# Side-chain replacements in a minibinder against COSY_0496

The starting design was a helical minibinder of 66 residues, modelled with its first two helices lying across the strands of UPF0250 protein COSY_0496 from Vesicomyosocius okutanii subsp. Calyptogena okutanii. All structures and binding effects described here were computed, not measured.

Target sequence: MITVNSTSETLFNFPCDYSIKIFGKNCEKFQNTICTIVERHTHKLNPNKITKKHSSKGNYVSFSIRIIANSRIQLDSINQDLKNCNLVSYVL

Starting binder: SSEELVASAELAVAEAKVLREEFGEDEVEELFRNIRKMLKAFLKIVEDVGDEDAVRRIREQLRELD

In silico complex, binder last:
Amino acid sequence: MITVNSTSETLFNFPCDYSIKIFGKNCEKFQNTICTIVERHTHKLNPNKITKKHSSKGNYVSFSIRIIANSRIQLDSINQDLKNCNLVSYVL
Amino acid sequence: SSEELVASAELAVAEAKVLREEFGEDEVEELFRNIRKMLKAFLKIVEDVGDEDAVRRIREQLRELD
């Protein structure tokens, strides 16, 4: 599956605040899985920087994860790892 | 290959439409904008190789995003 990623079109001044938006299926392991992936490339996530929304029928979730991004390589690596996760439908 | 681009376009649009239904238009607005951009890039590639079937199928998927 090809997932969309807008990071390639943005000019950045690092370090910067960056918000990662992730759509995926509503399952018990989803949050822990995406947090583990993101933390592989950045510092331990602050729970206050994570927002979750359930879809109207409950089949999907969206997560917004705010991080301090330090480089384009870091963002691309996070994006690539999230895109390779079969629980993830889209990463913005 | 053209087949991979078309399959990717069809899957992306199908999933995006489900997410629009589940979350509403405002939540997926950026997602749809990015998918349209991706499909327009795919269209350019398949037009350049002259694969008329792939062109038709990708144009159909762009219409589905409306």

The binder's Val18, Leu19, Phe23, Val28, Leu31 and Ile35 covered an aromatic patch formed by the target's Phe23, Tyr60 and Tyr90. Alongside, binder Glu22 hydrogen-bonded to the target loop from Ser55 to Asn59, and binder Glu27 formed salt bridges with target Lys21 and Lys53. Each trial was made on the baseline, the best design up to that point, and compared with it.

## Trial 1: serine in place of Glu30

Serine in place of Glu30, on helix 2, ranked about the same and was not kept. Glutamate had rested against target Leu92, which the shorter serine hardly reached. Elsewhere, small changes included a new hydrogen bond from binder Glu15 to target Ser89.

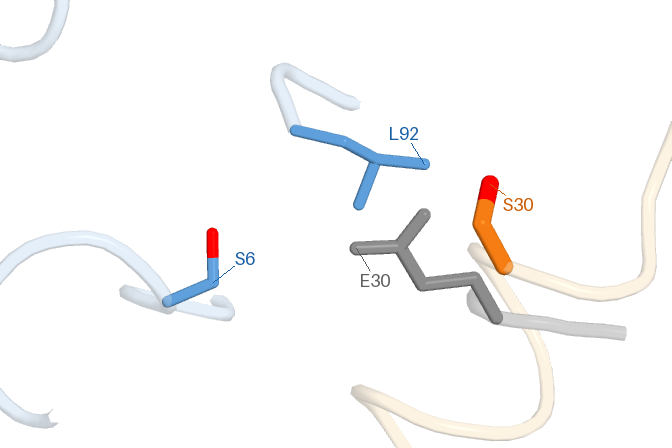
Binder Glu30 (gray) and its serine replacement (orange), with target Ser6 and Leu92 (blue). In every panel, a dashed line is a polar contact in that particular model; the text counts only contacts that most of the models share.

## Trial 2: tryptophan in place of Glu22

Tryptophan in place of Glu22, on helix 1, ranked worse and was dropped. Glutamate had hydrogen-bonded to target Ser55, Asn59 and the Lys57 backbone. The variant could not be placed reliably, but a bulky ring probably could not stand in for a hydrogen-bond acceptor at this loop.

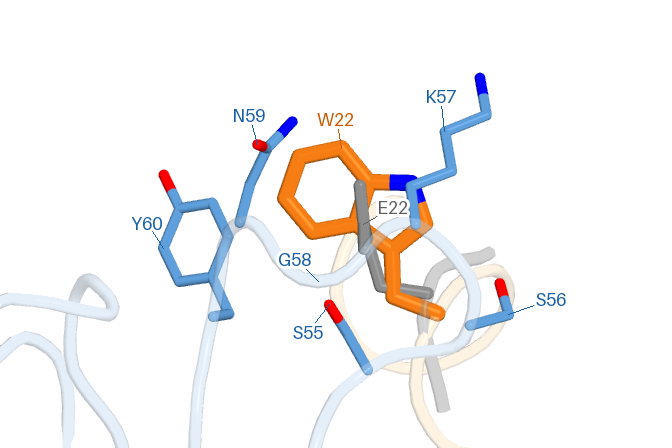
Tryptophan in place of Glu22, with target residues Ser55 through Tyr60.

## Trial 3: histidine in place of Lys37

With histidine in place of Lys37, on helix 2, the design came out about level, and the baseline stood. Neither side chain made a lasting contact with the target.

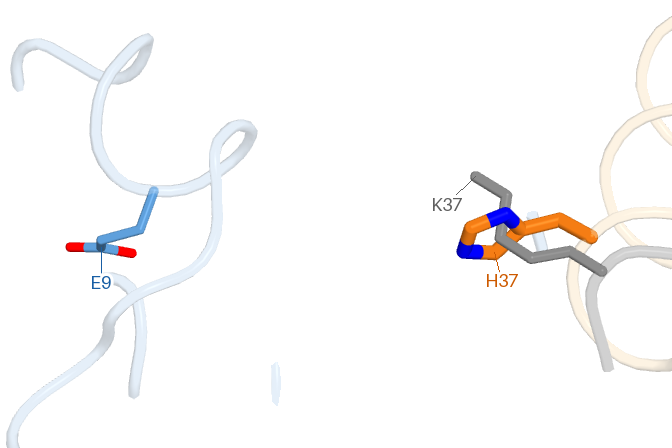
Histidine in place of Lys37, with target Glu9.

## Trial 4: methionine in place of Leu31

Methionine in place of Leu31, on helix 2, was favored by the calculation and entered the baseline. The flexible, nonpolar methionine kept leucine's contacts with target Phe23 and Tyr90 but gave up Leu92. Binder Ala12, Glu15 and Leu19 also lost their contacts with target Tyr90. These losses did not explain the gain.

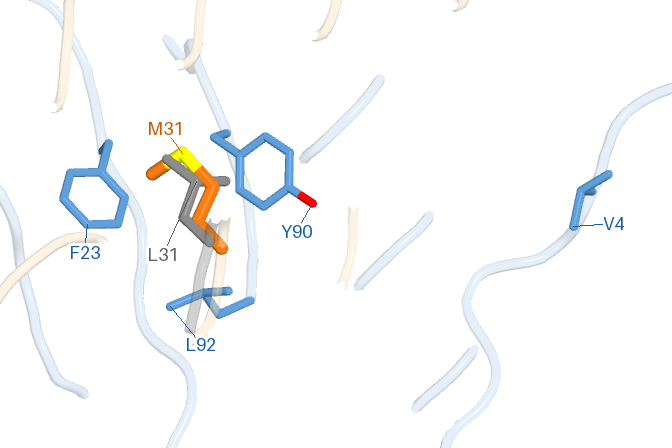
Methionine in place of Leu31, with target Phe23, Tyr90 and Leu92.

## Trial 5: asparagine in place of Leu19, leucine in place of Ile45

Asparagine in place of Leu19, together with leucine in place of Ile45, came out far behind in the prediction, and both were discarded. Leu19, on helix 1, had lain against target Phe23 and Tyr60, while Ile45, on helix 2, only grazed target Ile2. No dependable arrangement emerged for the variant. A polar amide on the aromatic patch seemed the likelier cause, though neither replacement was tested alone.

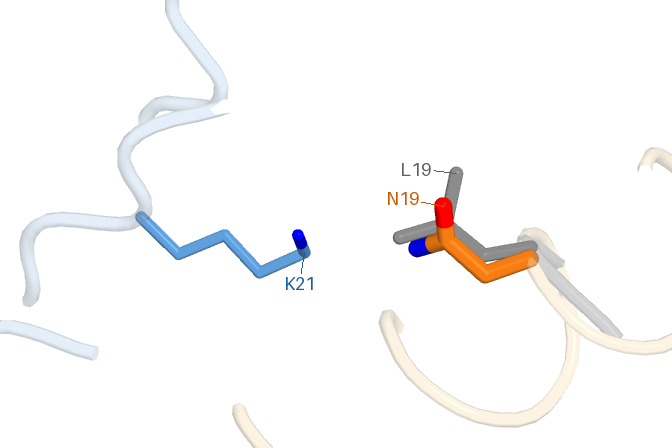
Asparagine in place of Leu19, with the old binder laid onto the new pose and target Lys21 shown.

## Trial 6: phenylalanine in place of Glu4, leucine in place of Phe42

Phenylalanine in place of Glu4 (helix 1) and leucine in place of Phe42 (helix 2) left the ranking essentially unchanged and were not kept. Neither position engaged the target steadily, before or after. Binder Leu5 and Ser8 picked up contacts at the target's N-terminus, without evident benefit.

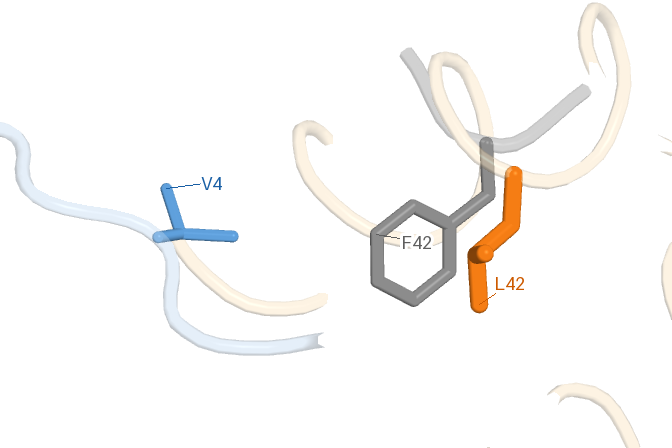
Leucine in place of Phe42, with target Val4.

## Trial 7: leucine in place of Met31, methionine in place of Ile35

Leucine in place of Met31 and methionine in place of Ile35, both on helix 2, roughly tied with the baseline, which was retained. The contacts lost in trial 4 returned, and Met35 leaned on target Tyr90 as isoleucine had. Since Leu31 had earlier ranked below Met31, Met35 may have offset the reversion, but it was never isolated.

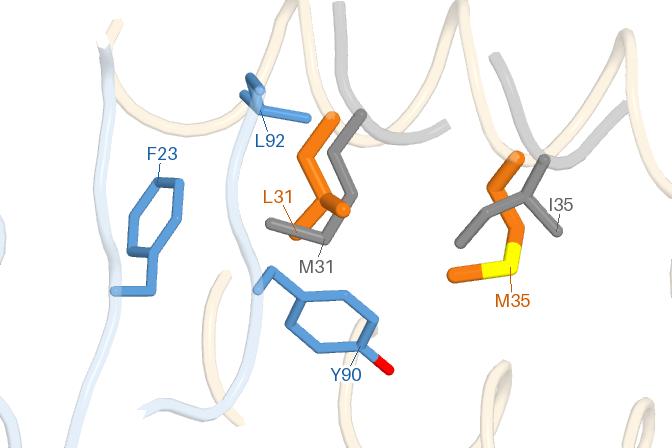
Leucine in place of Met31 and methionine in place of Ile35, with target Phe23, Tyr90 and Leu92.

## Trial 8: phenylalanine in place of Glu22

Phenylalanine in place of Glu22 was far inferior by the score and was rejected. In the baseline, glutamate hydrogen-bonded to target Ser55 and lay along Lys57 and Tyr60. As with tryptophan, the variant's placement was uncertain, again suggesting that an aromatic ring suited this polar loop poorly.

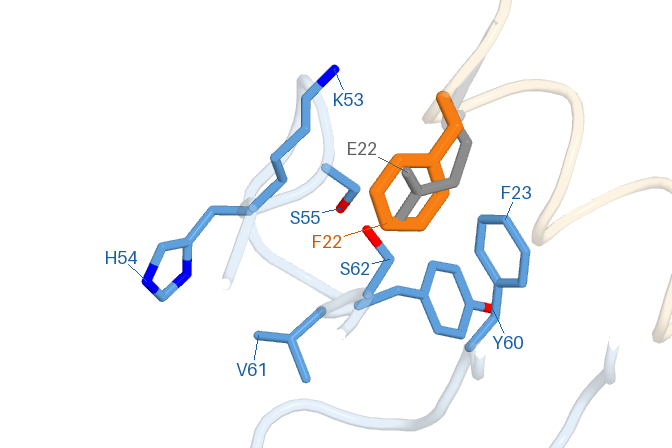
Phenylalanine in place of Glu22, with the old binder laid onto the new pose and target Lys53, Ser55 and Tyr60 among the residues shown.

## Trial 9: asparagine in place of Ala12, glutamate in place of Asn34

Asparagine in place of Ala12 and glutamate in place of Asn34 came out ahead in the prediction, and both were carried forward. On helix 1, Asn12 brushed target Tyr90, where alanine had made no steady contact. On helix 2, Glu34 kept asparagine's faint contacts with target Tyr90 and Leu92 but not Ser6. Such marginal contacts left the gain unexplained, and neither replacement could be credited alone.

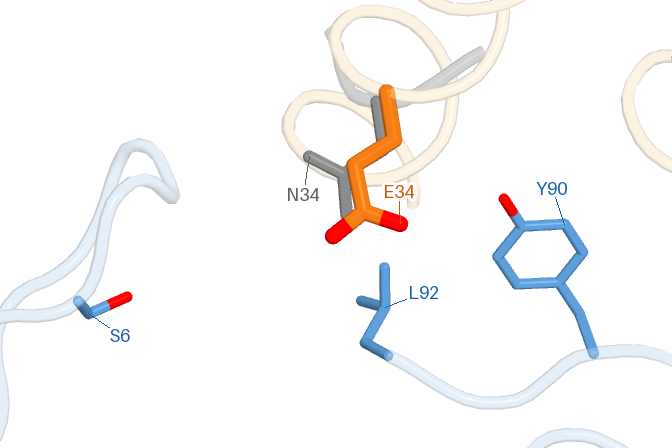
Glutamate in place of Asn34, with target Ser6, Tyr90 and Leu92.

## Trial 10: aspartate in place of Glu21

The calculation was indifferent to aspartate in place of Glu21, on helix 1, so glutamate stayed. Both acids only skimmed target Ser56. Contacts gained elsewhere included a hydrogen bond from binder Glu34 to target Tyr90.

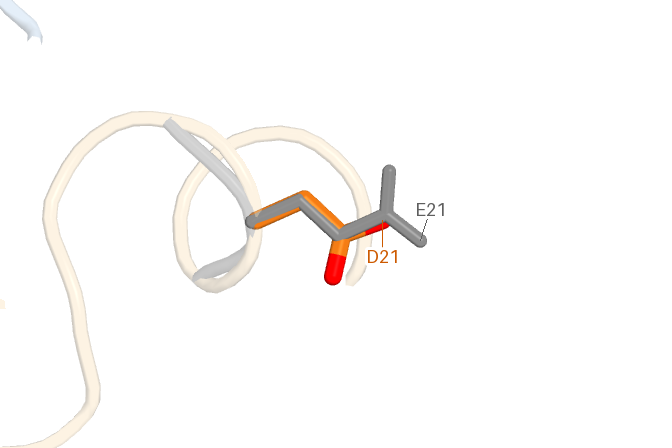
Aspartate in place of Glu21, with no target residue near enough to be drawn.

## Trial 11: isoleucine in place of Glu15

Isoleucine in place of Glu15, on helix 1, ranked better and joined the baseline. Glutamate had scarcely reached target Ser89, whereas isoleucine settled against both Ser89 and Tyr90. Either the closer fit or the removal of a charge beside the aromatic patch could have helped.

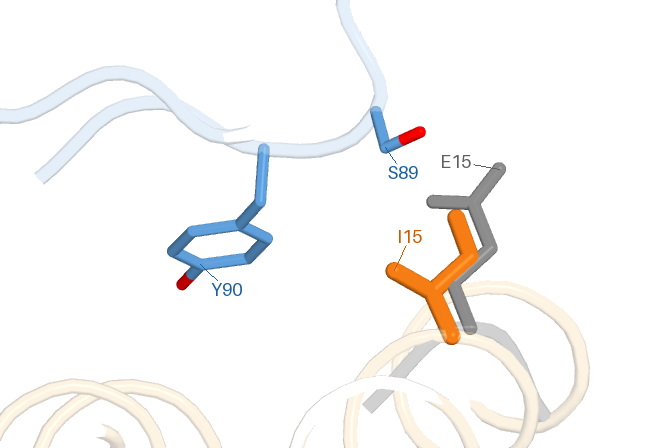
Isoleucine in place of Glu15, with target Ser89 and Tyr90.

## Trial 12: tyrosine in place of Phe23

Tyrosine in place of the binder's Phe23, on helix 1, was strongly disfavored by the calculation and was dropped. Phenylalanine had nestled among target Phe23, Ser55, Tyr60, Val61 and Ser62. The variant sat differently, with tyrosine touching and hydrogen-bonding to target Ser89. The original site presumably could not accommodate the added hydroxyl.

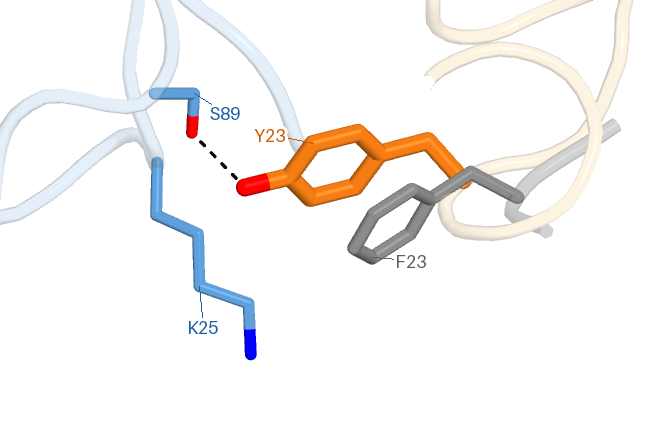
Tyrosine in place of binder Phe23, with the old binder laid onto the new pose and target Lys25 and Ser89 shown.

## Trial 13: glutamine in place of Ile15

Glutamine in place of Ile15 ranked on a par with the baseline, and isoleucine remained. Glutamine lost target Tyr90 and only grazed Ser89. This hinted that losing the charge had mattered more than packing in trial 11, although a new hydrogen bond from binder Lys37 to target Asn5 may have compensated here.

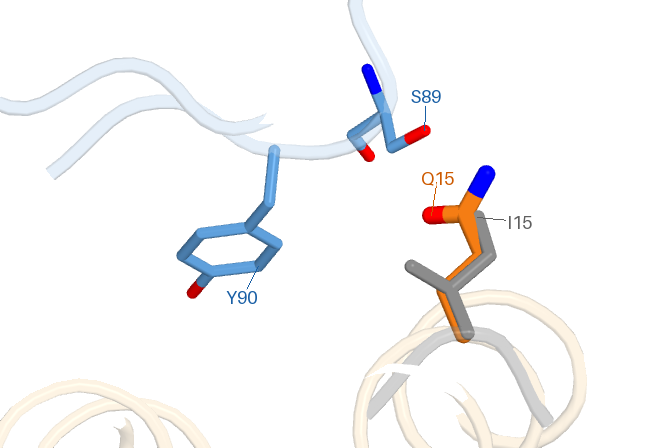
Glutamine in place of Ile15, with target Ser89 and Tyr90.

## Trial 14: methionine in place of Glu30

Methionine in place of Glu30 came out about even and was not adopted. Like serine, it loosened the contact with target Leu92, which therefore appeared to contribute little.

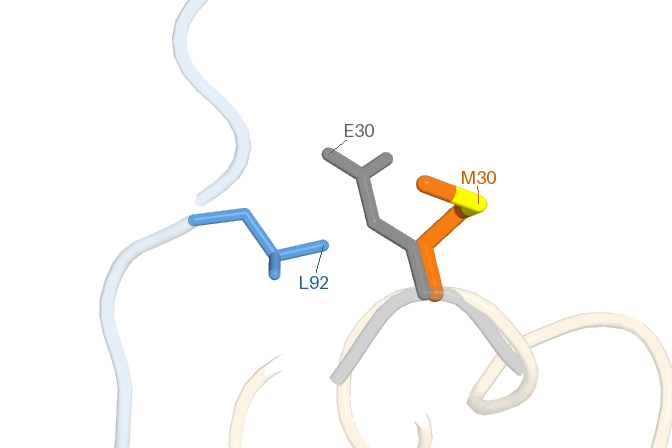
Methionine in place of Glu30, with target Leu92.

## The resulting design

The overall best design came from trial 11 and carried Asn12, Ile15, Met31 and Glu34. It ranked far better than the start. Its interface, predicted with moderate confidence, included a hydrogen bond from binder Glu34 to target Tyr90.

Final binder: SSEELVASAELNVAIAKVLREEFGEDEVEEMFREIRKMLKAFLKIVEDVGDEDAVRRIREQLRELD

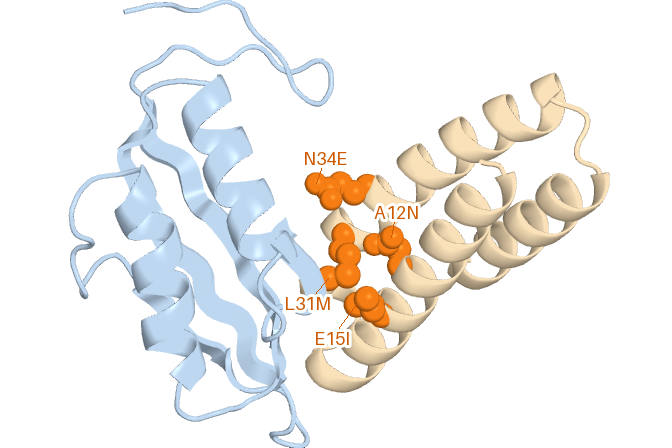
The whole final complex, with the target pale blue, the binder pale orange and the side chains that differ from the start as orange spheres.

## What the predictions favored

The predictions favored nonpolar cover for the target's Phe23, Tyr60 and Tyr90, supplied by binder Val18, Leu19, Phe23, Met31 and Ile35. Near target Tyr90, they favored an uncharged side chain at binder position 15, either isoleucine or glutamine, and binder Asn12 and Glu34 as a pair. At the polar edge, they favored binder Glu22 against the target's Ser55 loop. Binder Glu27 retained its salt bridges with target Lys21 and Lys53, though no replacement tested their worth.

The changes to avoid, by these calculations, were aromatic rings at binder position 22, tyrosine at 23 and probably a polar residue at 19. The replacements tried at binder positions 4, 21, 30, 37 and 42 made little predicted difference.